User: How can a nanobody grip a site where exposed hydrophobic side chains sit beside loops rich in acidic residues? My target is a bacterial DUF551 domain-containing protein.

Target sequence: MTDWQSMETAPRDGTAIQAEIPGHGSDNIIAWMSGFADINGDDCSCWVFVEDQEPPSCWTDGVCWERNEDGERSVQPTRWKPLN

Starting nanobody: QVQLVESGGGLVQAGGSLRLSCAASGSSSFLPGAGWYRQAPGKQRELVAVIFGRGYTQYADSVEGRSTISSDNAKNTVYLQLSSLKPEDTAVYYCNAYGLQVGGPPGLTEYWGQGTQVTVSS

The predicted pose of the binder on its target:
């Protein structure tokens, strides 16, 4: 029983998940990275790949920023399931 | 258990260069975030450089233009190349990284190395 779940239930504690990303398939292995600070000391939280996979092109530098380099919202994961 | 081991420090003349390495063991083959910090005697630890994802980098003003952070996923290693070294760069350099522990608790966790001494003589 490996039904897909909506992202509202996805863990944000750093647990790696398999996620569907529109236009980028469903074999994406990602985790929520939180508590890191940029050079300015601001905390950042975002989805990141934790396997050596090619990220969506709109994920600037492979990170799911709220906005891409064009100022548009980056494509977000839509469904997830636990890793086997 | 994930362990980070720094290397590449030492004594160098002003104007010289060093390449610091931070090798991760016990983690997955990909580190989604890593950074280098330094701490001089009597001072607070300060961020030197960070690398996230596939190449998002930021540098402290004090080293911009003379440092490069990079990663090698095949070796699970993060590097800091320092050039045009100055006596004020003398410090213990620490790496940190986020990683998944192989065979351990699930979840992305932050790890720190023990540090490597860089000493720049005039």
């Amino acid at each position: 029983m490996t039904d897909w779940q909506s992202m509202e239930t996805a863990p944000r504690d750093g647990t790696a998940i398999q996620a569907e990303i529109p236009g980028h398939g469903s074999d994406n292995i990602i985790a929520w990275m939180s508590g890191f600070a940029d050079i300015n000391g601001d905390d950042c939280s975002c989805w990141v790949f934790v396997e050596d996979q090619e990220p969506p092109s709109c994920w600037t530098d492979g990170v799911c920023w709220e906005r891409n380099e064009d100022g548009e919202r980056s494509v977000q994961p839509t469904r997830w399931k636990p890793l086997n | 258990q994930v362990q980070l081991v720094e290397s590449g420090g030492g004594l160098v003349q002003a104007g010289g260069s060093l390449r610091l390495s931070c090798a991760a063991s016990g983690s997955s083959s990909f580190l989604p975030g890593a950074g280098w910090y330094r701490q001089a005697p009597g001072k607070q630890r300060e961020l030197v450089a960070v690398i996230f994802g596939r190449g998002y980098t930021q540098y402290a003003d004090s080293v911009e233009g003379r440092s490069t952070i990079s990663s090698d996923n095949a070796k699970n290693t993060v590097y800091l190349q320092l050039s045009s070294l100055k006596p004020e760069d003398t410090a213990v350099y620490y790496c940190n990284a986020y990683g998944l522990q192989v065979g351990g608790p699930p979840g992305l966790t932050e790890y720190w190395g023990q540090g490597t001494q860089v000493t720049v003589s005039s």

Model: It has to cover nonpolar surface without stripping water from charged groups that then find no partner. Here the binder's CDR1 lies near target V48 to E51, CDR2 reaches target F36, D52 and D61, and CDR3 meets target G14, M33 and V50. Numbering is sequential along each chain, with no antibody scheme. All structures are computed models, and all binding effects are predicted from them, not measured.

User: Is G107→T, in the binder's CDR3, predicted to gain affinity?

Model: Yes, predicted affinity improves. Glycine only grazes target G14 and T15, whereas threonine has a side chain to rest against them. Binder F30, P32 and F52 also pick up contacts. This variant becomes the working design.

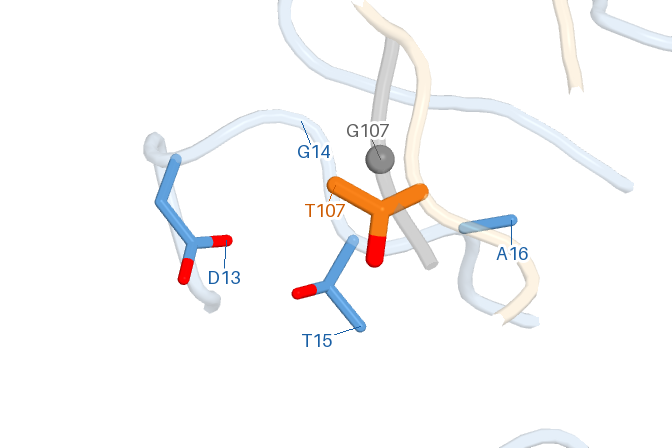
G107→T, with the old residue gray, the new one orange and target D13 to A16 blue. In every panel, a dashed line is a polar contact in that particular model; the discussion ignores those that don't recur across predictions.

User: I only have budget for variants expected to improve binding. Does R54→K with Y98→N and T107→S qualify?

Model: It doesn't; predicted binding goes down. In CDR2, lysine keeps the salt bridges to target D52 and E54. In CDR3, asparagine loses tyrosine's contact with target F36 and its hydrogen bond to the S34 backbone, while serine trades packing for a hydrogen bond to target G14. Lost packing is a plausible cause, though no replacement is isolated.

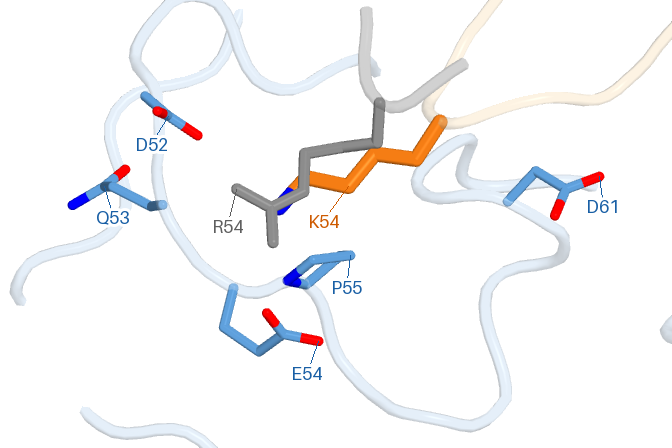
R54→K beside target D52, E54, P55 and D61.

User: Is the binder improved by G33→A, Y59→R and L100→I?

Model: It appears so in the models. Alanine's methyl in CDR1 settles against target M33, which glycine hardly reaches. Position 59 in CDR2 still only brushes target I39, and position 100 in CDR3 still meets target V50. Nearby CDR2 residues gain hydrogen bonds to target D61, although binder F52 leaves target M33. The credit cannot be divided, and all three enter the working design.

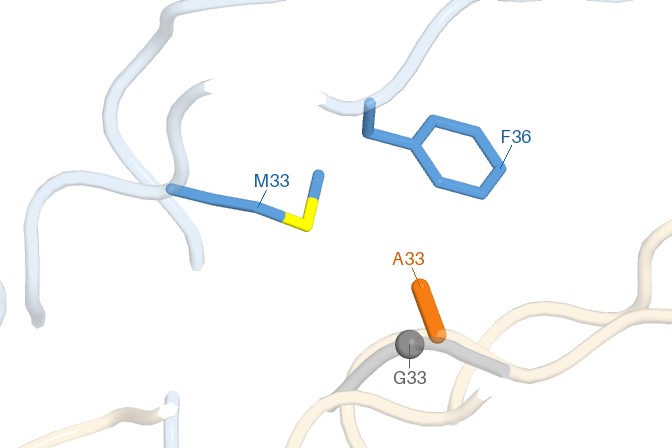
G33→A beside target M33 and F36.

User: Does P32→I in CDR1 raise the modelled affinity?

Model: No, it sharply reduces predicted affinity. Isoleucine touches target V48 and V50 as proline does, but binder F30 loses its hold on target V50, E51 and D52. Proline's ring restricts the backbone, so it may keep the loop in the shape that presents F30.

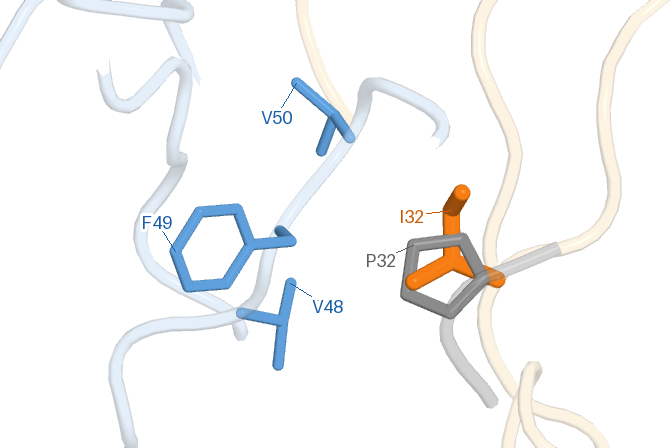
P32→I beside target V48, F49 and V50.

User: Does R54→M with Y98→F and T107→V earn a place in my budget?

Model: It doesn't; predicted binding is about flat. Methionine gives up the salt bridges to target D52 and E54 and leans on D61. Phenylalanine loses tyrosine's hydrogen bonds but stays against target M33 and F36, and valine covers target G14 and T15 as threonine does. This suggests packing matters more than these polar contacts, though gains and losses could cancel. The working design stays.

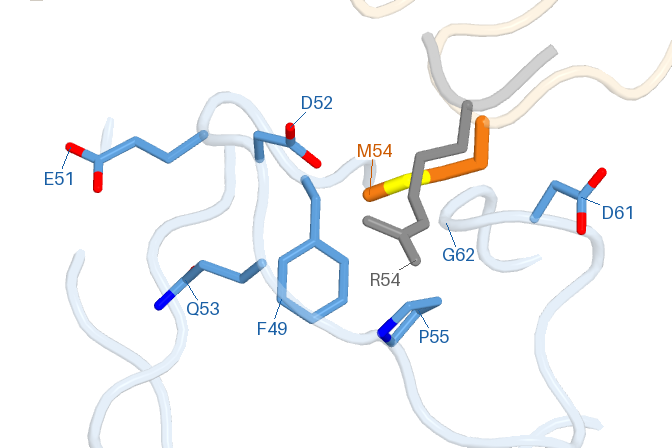
R54→M near target D52, Q53, P55 and D61.

User: Is the binder improved by Q58→E and R59→Y in CDR2?

Model: It appears so; predicted binding rises. Glutamine skims target D38 and I39, whereas glutamate lies against target D61, close to a like charge that would normally repel it. The restored tyrosine, like arginine, scarcely reaches target I39. Elsewhere, binder Y37 gains a hydrogen bond to the target A37 backbone and binder R54 settles against target Q53 and E54, while CDR2 loses some hydrogen bonds. These contacts do not clearly explain the gain. Both replacements are carried forward.

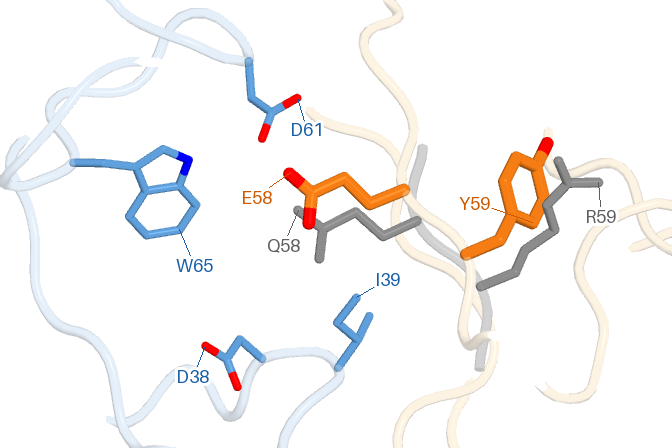
Q58→E and R59→Y near target D38, I39, D61 and W65.

User: Are F52→E and I100→T together a predicted gain in affinity?

Model: No, predicted affinity drops steeply, and the variant cannot be placed reliably on the target. In the working design, F52 in CDR2 nestles among target F36, D61, V63 and W65, and binder I100 meets target V50. A carboxylate probably suits that largely nonpolar patch beside an aspartate poorly, and threonine offers less hydrophobic surface. Either could contribute.

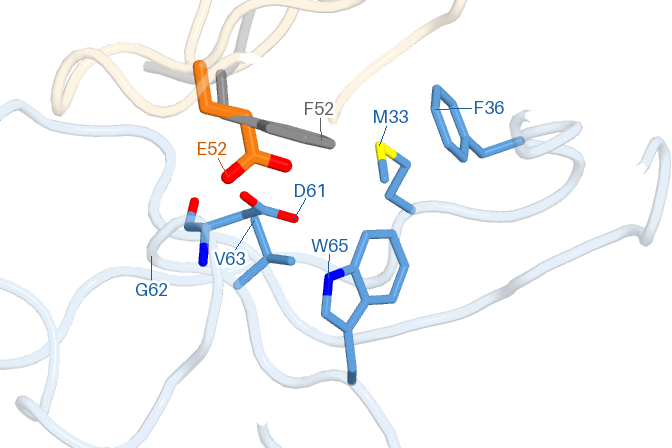
F52→E laid onto the working design's pose, with target F36, D61, V63 and W65.

User: Would F52→Y with Y56→R qualify for my budget?

Model: It wouldn't; predicted binding goes down. Tyrosine at 52 keeps target D61, V63 and W65 but loses F36. Arginine at 56, also in CDR2, gains a backbone hydrogen bond with target D61 but leaves G62. A positive charge near this acidic loop is apparently not enough to make the pair favorable.

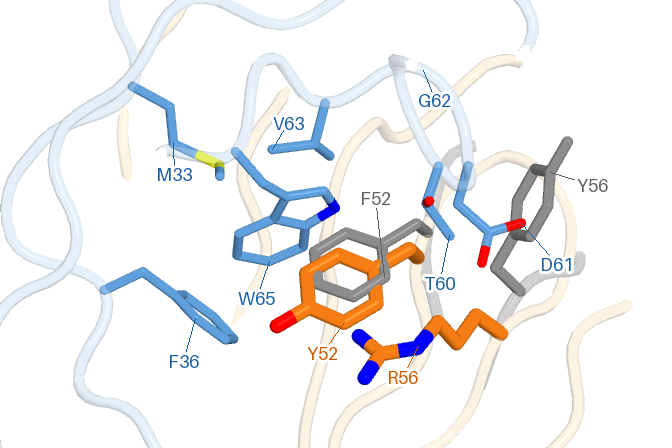
F52→Y and Y56→R near target F36, D61, G62, V63 and W65.

User: Is the binder improved by L31→I and A33→V in CDR1?

Model: It appears not; modelled binding worsens. Position 31 has no lasting target contact with either side chain. Binder A33 by now only grazes target M33, and valine reaches both M33 and F36, but binder F52 loses target F36. The larger side chain may crowd its neighbors, though position 31 could also affect loop shape.

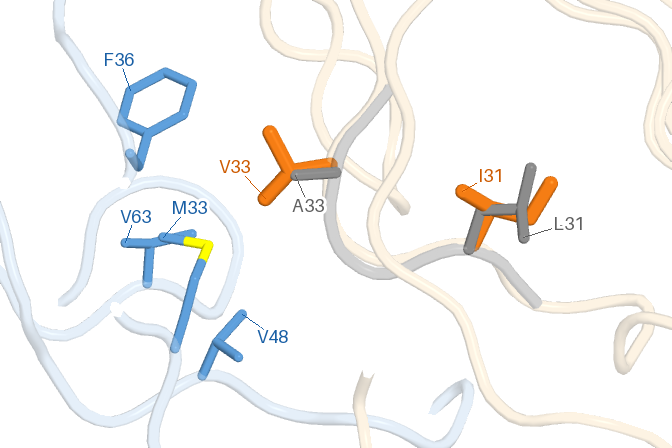
A33→V and L31→I with target M33, F36, V48 and V63.

User: Is F30→K in CDR1 expected to gain affinity?

Model: No, it greatly reduces predicted affinity. The phenyl ring lies across target V50, E51 and D52, whereas lysine just brushes D52, and binder P32 also loses target V50. Despite its acidic residues, this stretch seems to favor a broad nonpolar face over a flexible positive side chain.

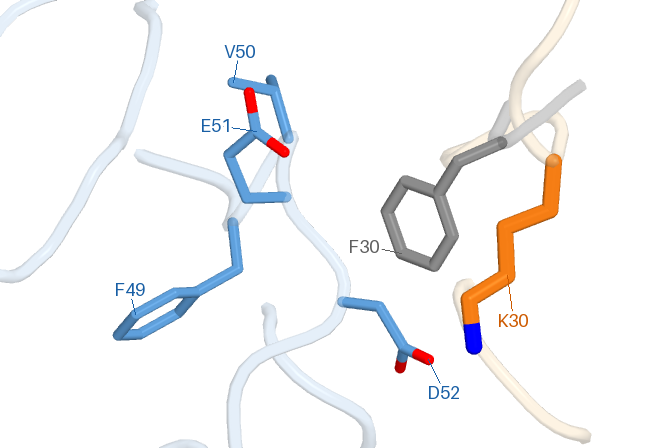
F30→K beside target F49, V50, E51 and D52.

User: Is L108→R in CDR3 worth budgeting for?

Model: It isn't; predicted binding falls a long way, and no dependable bound arrangement emerges. Leucine fits among target G14, A31, M33 and V50 while its backbone hydrogen-bonds to that of G14. Arginine is probably too long and too polar for this hydrophobic niche.

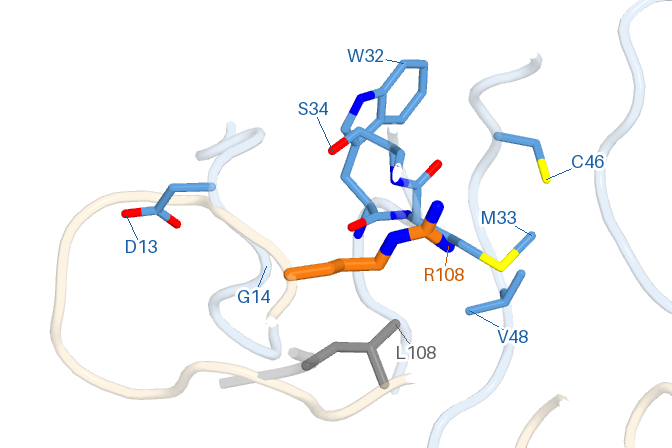
L108→R laid onto the working design's pose, with target G14, W32, M33 and V48.

User: Is the binder improved by F30→S?

Model: It appears not; computed binding is far worse. Serine makes no consistent target contact, so the ring's packing against target V50, E51 and D52 disappears. Since a small neutral residue fares badly too, the missing ring is a likelier explanation at this position than lysine's charge alone.

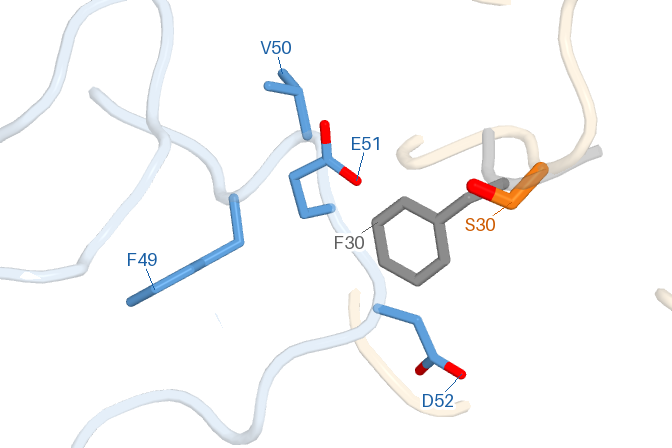
F30→S beside target F49, V50, E51 and D52.

User: Does Y56→H bring a predicted gain in affinity?

Model: No, it reduces predicted affinity. Histidine stays against target D61 and adds a hydrogen bond to it, but loses tyrosine's contact with target G62. Binder framework residues Y37 and L47 also lose contacts. The new bond apparently does not repay what goes with the larger ring.

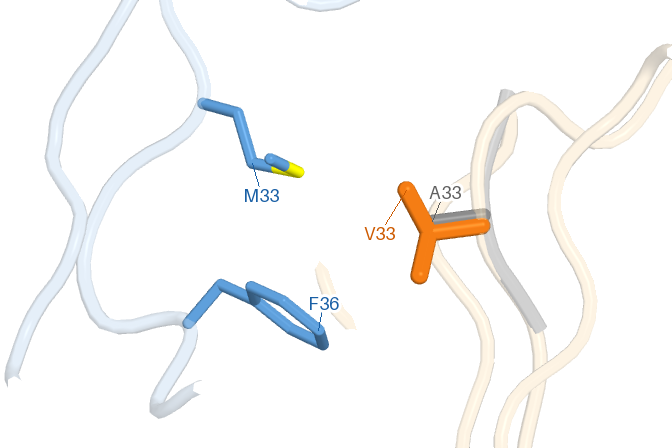
A33→V beside target M33 and F36.

User: That exchange takes Y56→H ahead of A33→V with G103→S, which comes just before it on the same working design. Does that pair qualify for my budget?

Model: It doesn't; predicted binding goes down. Position 103 in CDR3 has no stable target contact either way. Valine again reaches target M33 and F36, while binder Y37, L47 and R54 lose contacts. Both variants containing this valine fare worse, which suggests it is too bulky, although neither tests it alone.

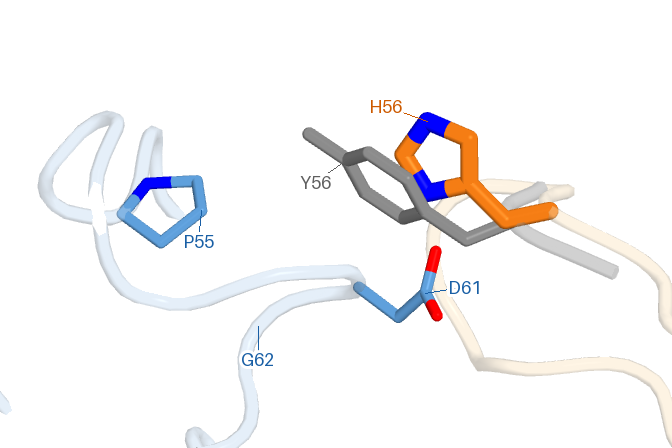
Y56→H beside target P55, D61 and G62.

User: Is the binder improved by P32→V?

Model: It appears not; predicted binding worsens greatly. Valine keeps proline's contacts with target V48 and V50, yet binder Y37, L47 and F52 lose contacts farther away. As with isoleucine, hydrophobic contact alone does not reproduce proline's contribution, which points again to backbone shape.

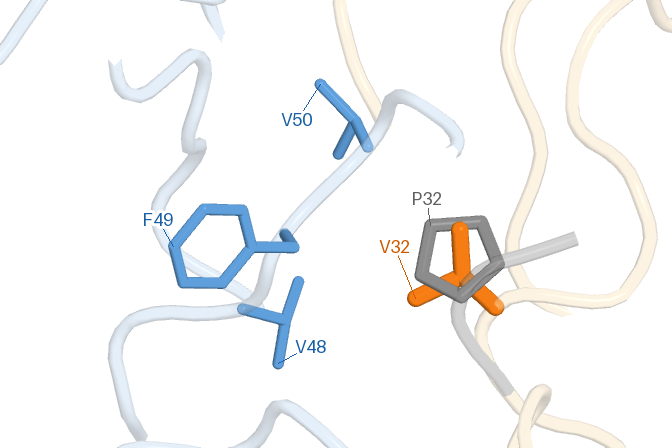
P32→V beside target V48, F49 and V50.

User: Are Y98→P and T107→S together expected to raise affinity?

Model: No, predicted affinity falls sharply, and the binder shifts on the target. Proline still meets target M33 and F36 but loses the hydrogen bonds to the S34 and F36 backbone. Serine leaves target G14 and T15 and only skims D13. Proline may distort the base of CDR3, though both variants with serine at 107 also fare worse.

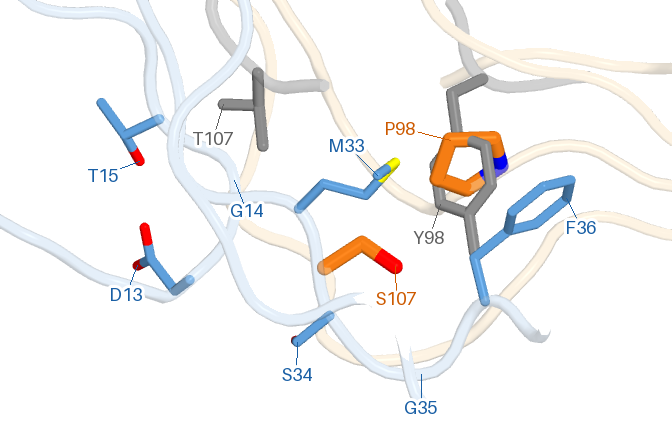
Y98→P and T107→S near target D13 to T15 and M33 to F36.

User: Does F52→Y with R54→N qualify for my budget?

Model: It doesn't; predicted binding is much weaker, with no trustworthy placement from which to read new contacts. Asparagine cannot make arginine's salt bridges to target D52 and E54, but the methionine variant loses those and stays level. Suspicion therefore falls on the added hydroxyl near target F36, V63 and W65, or on asparagine's short, polar side chain.

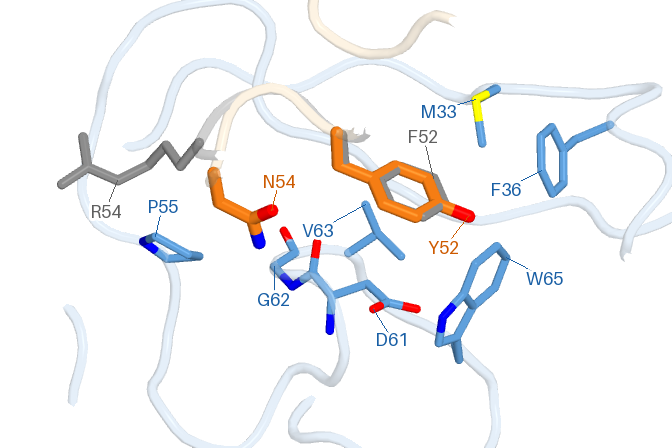
R54→N and F52→Y laid onto the working design's pose, with target F36, P55, D61 and W65.

User: Is the binder improved by P32→Q and F52→H?

Model: It appears not; modelled binding is far worse, and the binder's position is uncertain. Glutamine removes the rigid proline beside target V48 and V50, and histidine offers target F36, V63 and W65 a smaller, more polar ring. Both plausibly hurt, but their shares are unknown.

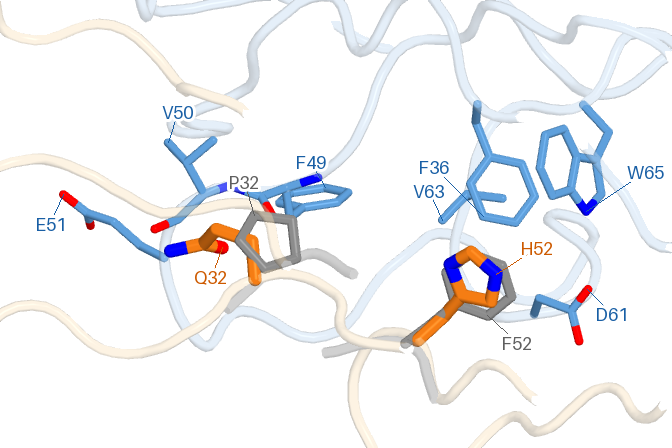
F52→H and P32→Q laid onto the working design's pose, with target F36, V50, V63 and W65.

User: Which design comes out best overall?

Model: The working design carrying G33→A, Q58→E, L100→I and G107→T, with position 59 back at tyrosine. It is predicted to bind far better than the start, and its modelled interface is moderately confident.

Final sequence: QVQLVESGGGLVQAGGSLRLSCAASGSSSFLPAAGWYRQAPGKQRELVAVIFGRGYTEYADSVEGRSTISSDNAKNTVYLQLSSLKPEDTAVYYCNAYGIQVGGPPTLTEYWGQGTQVTVSS

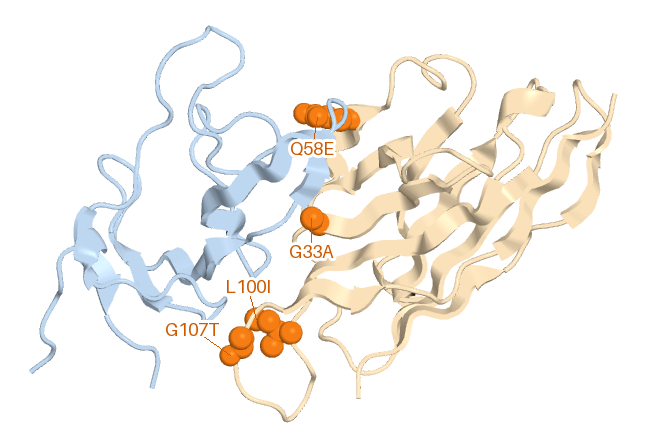
The whole final complex, with the target pale blue, the binder pale orange and side chains that differ from the start as orange spheres.

User: What does this target want from a binder?

Model: The predictions favor well-fitted hydrophobic packing: binder F30 across target V50 to D52, binder F52 among target F36, V63 and W65, and binder L108 between target G14, A31, M33 and V50. They favor proline at binder position 32, probably for its shape, tyrosine at 56, and an aromatic ring at 98 against target M33 and F36. Less firmly, they favor alanine at 33, isoleucine at 100 and a small branched residue such as threonine at 107. Binder R54 pairs with the acidic loop but may be replaceable, and binder E58 belongs to a favored pair for unclear reasons.

They argue against charged or small polar residues at the hydrophobic anchors, replacing the proline at 32, and probably extra bulk at 33. Acidic as this target is, the models do not reward positive charge bought at the cost of packing.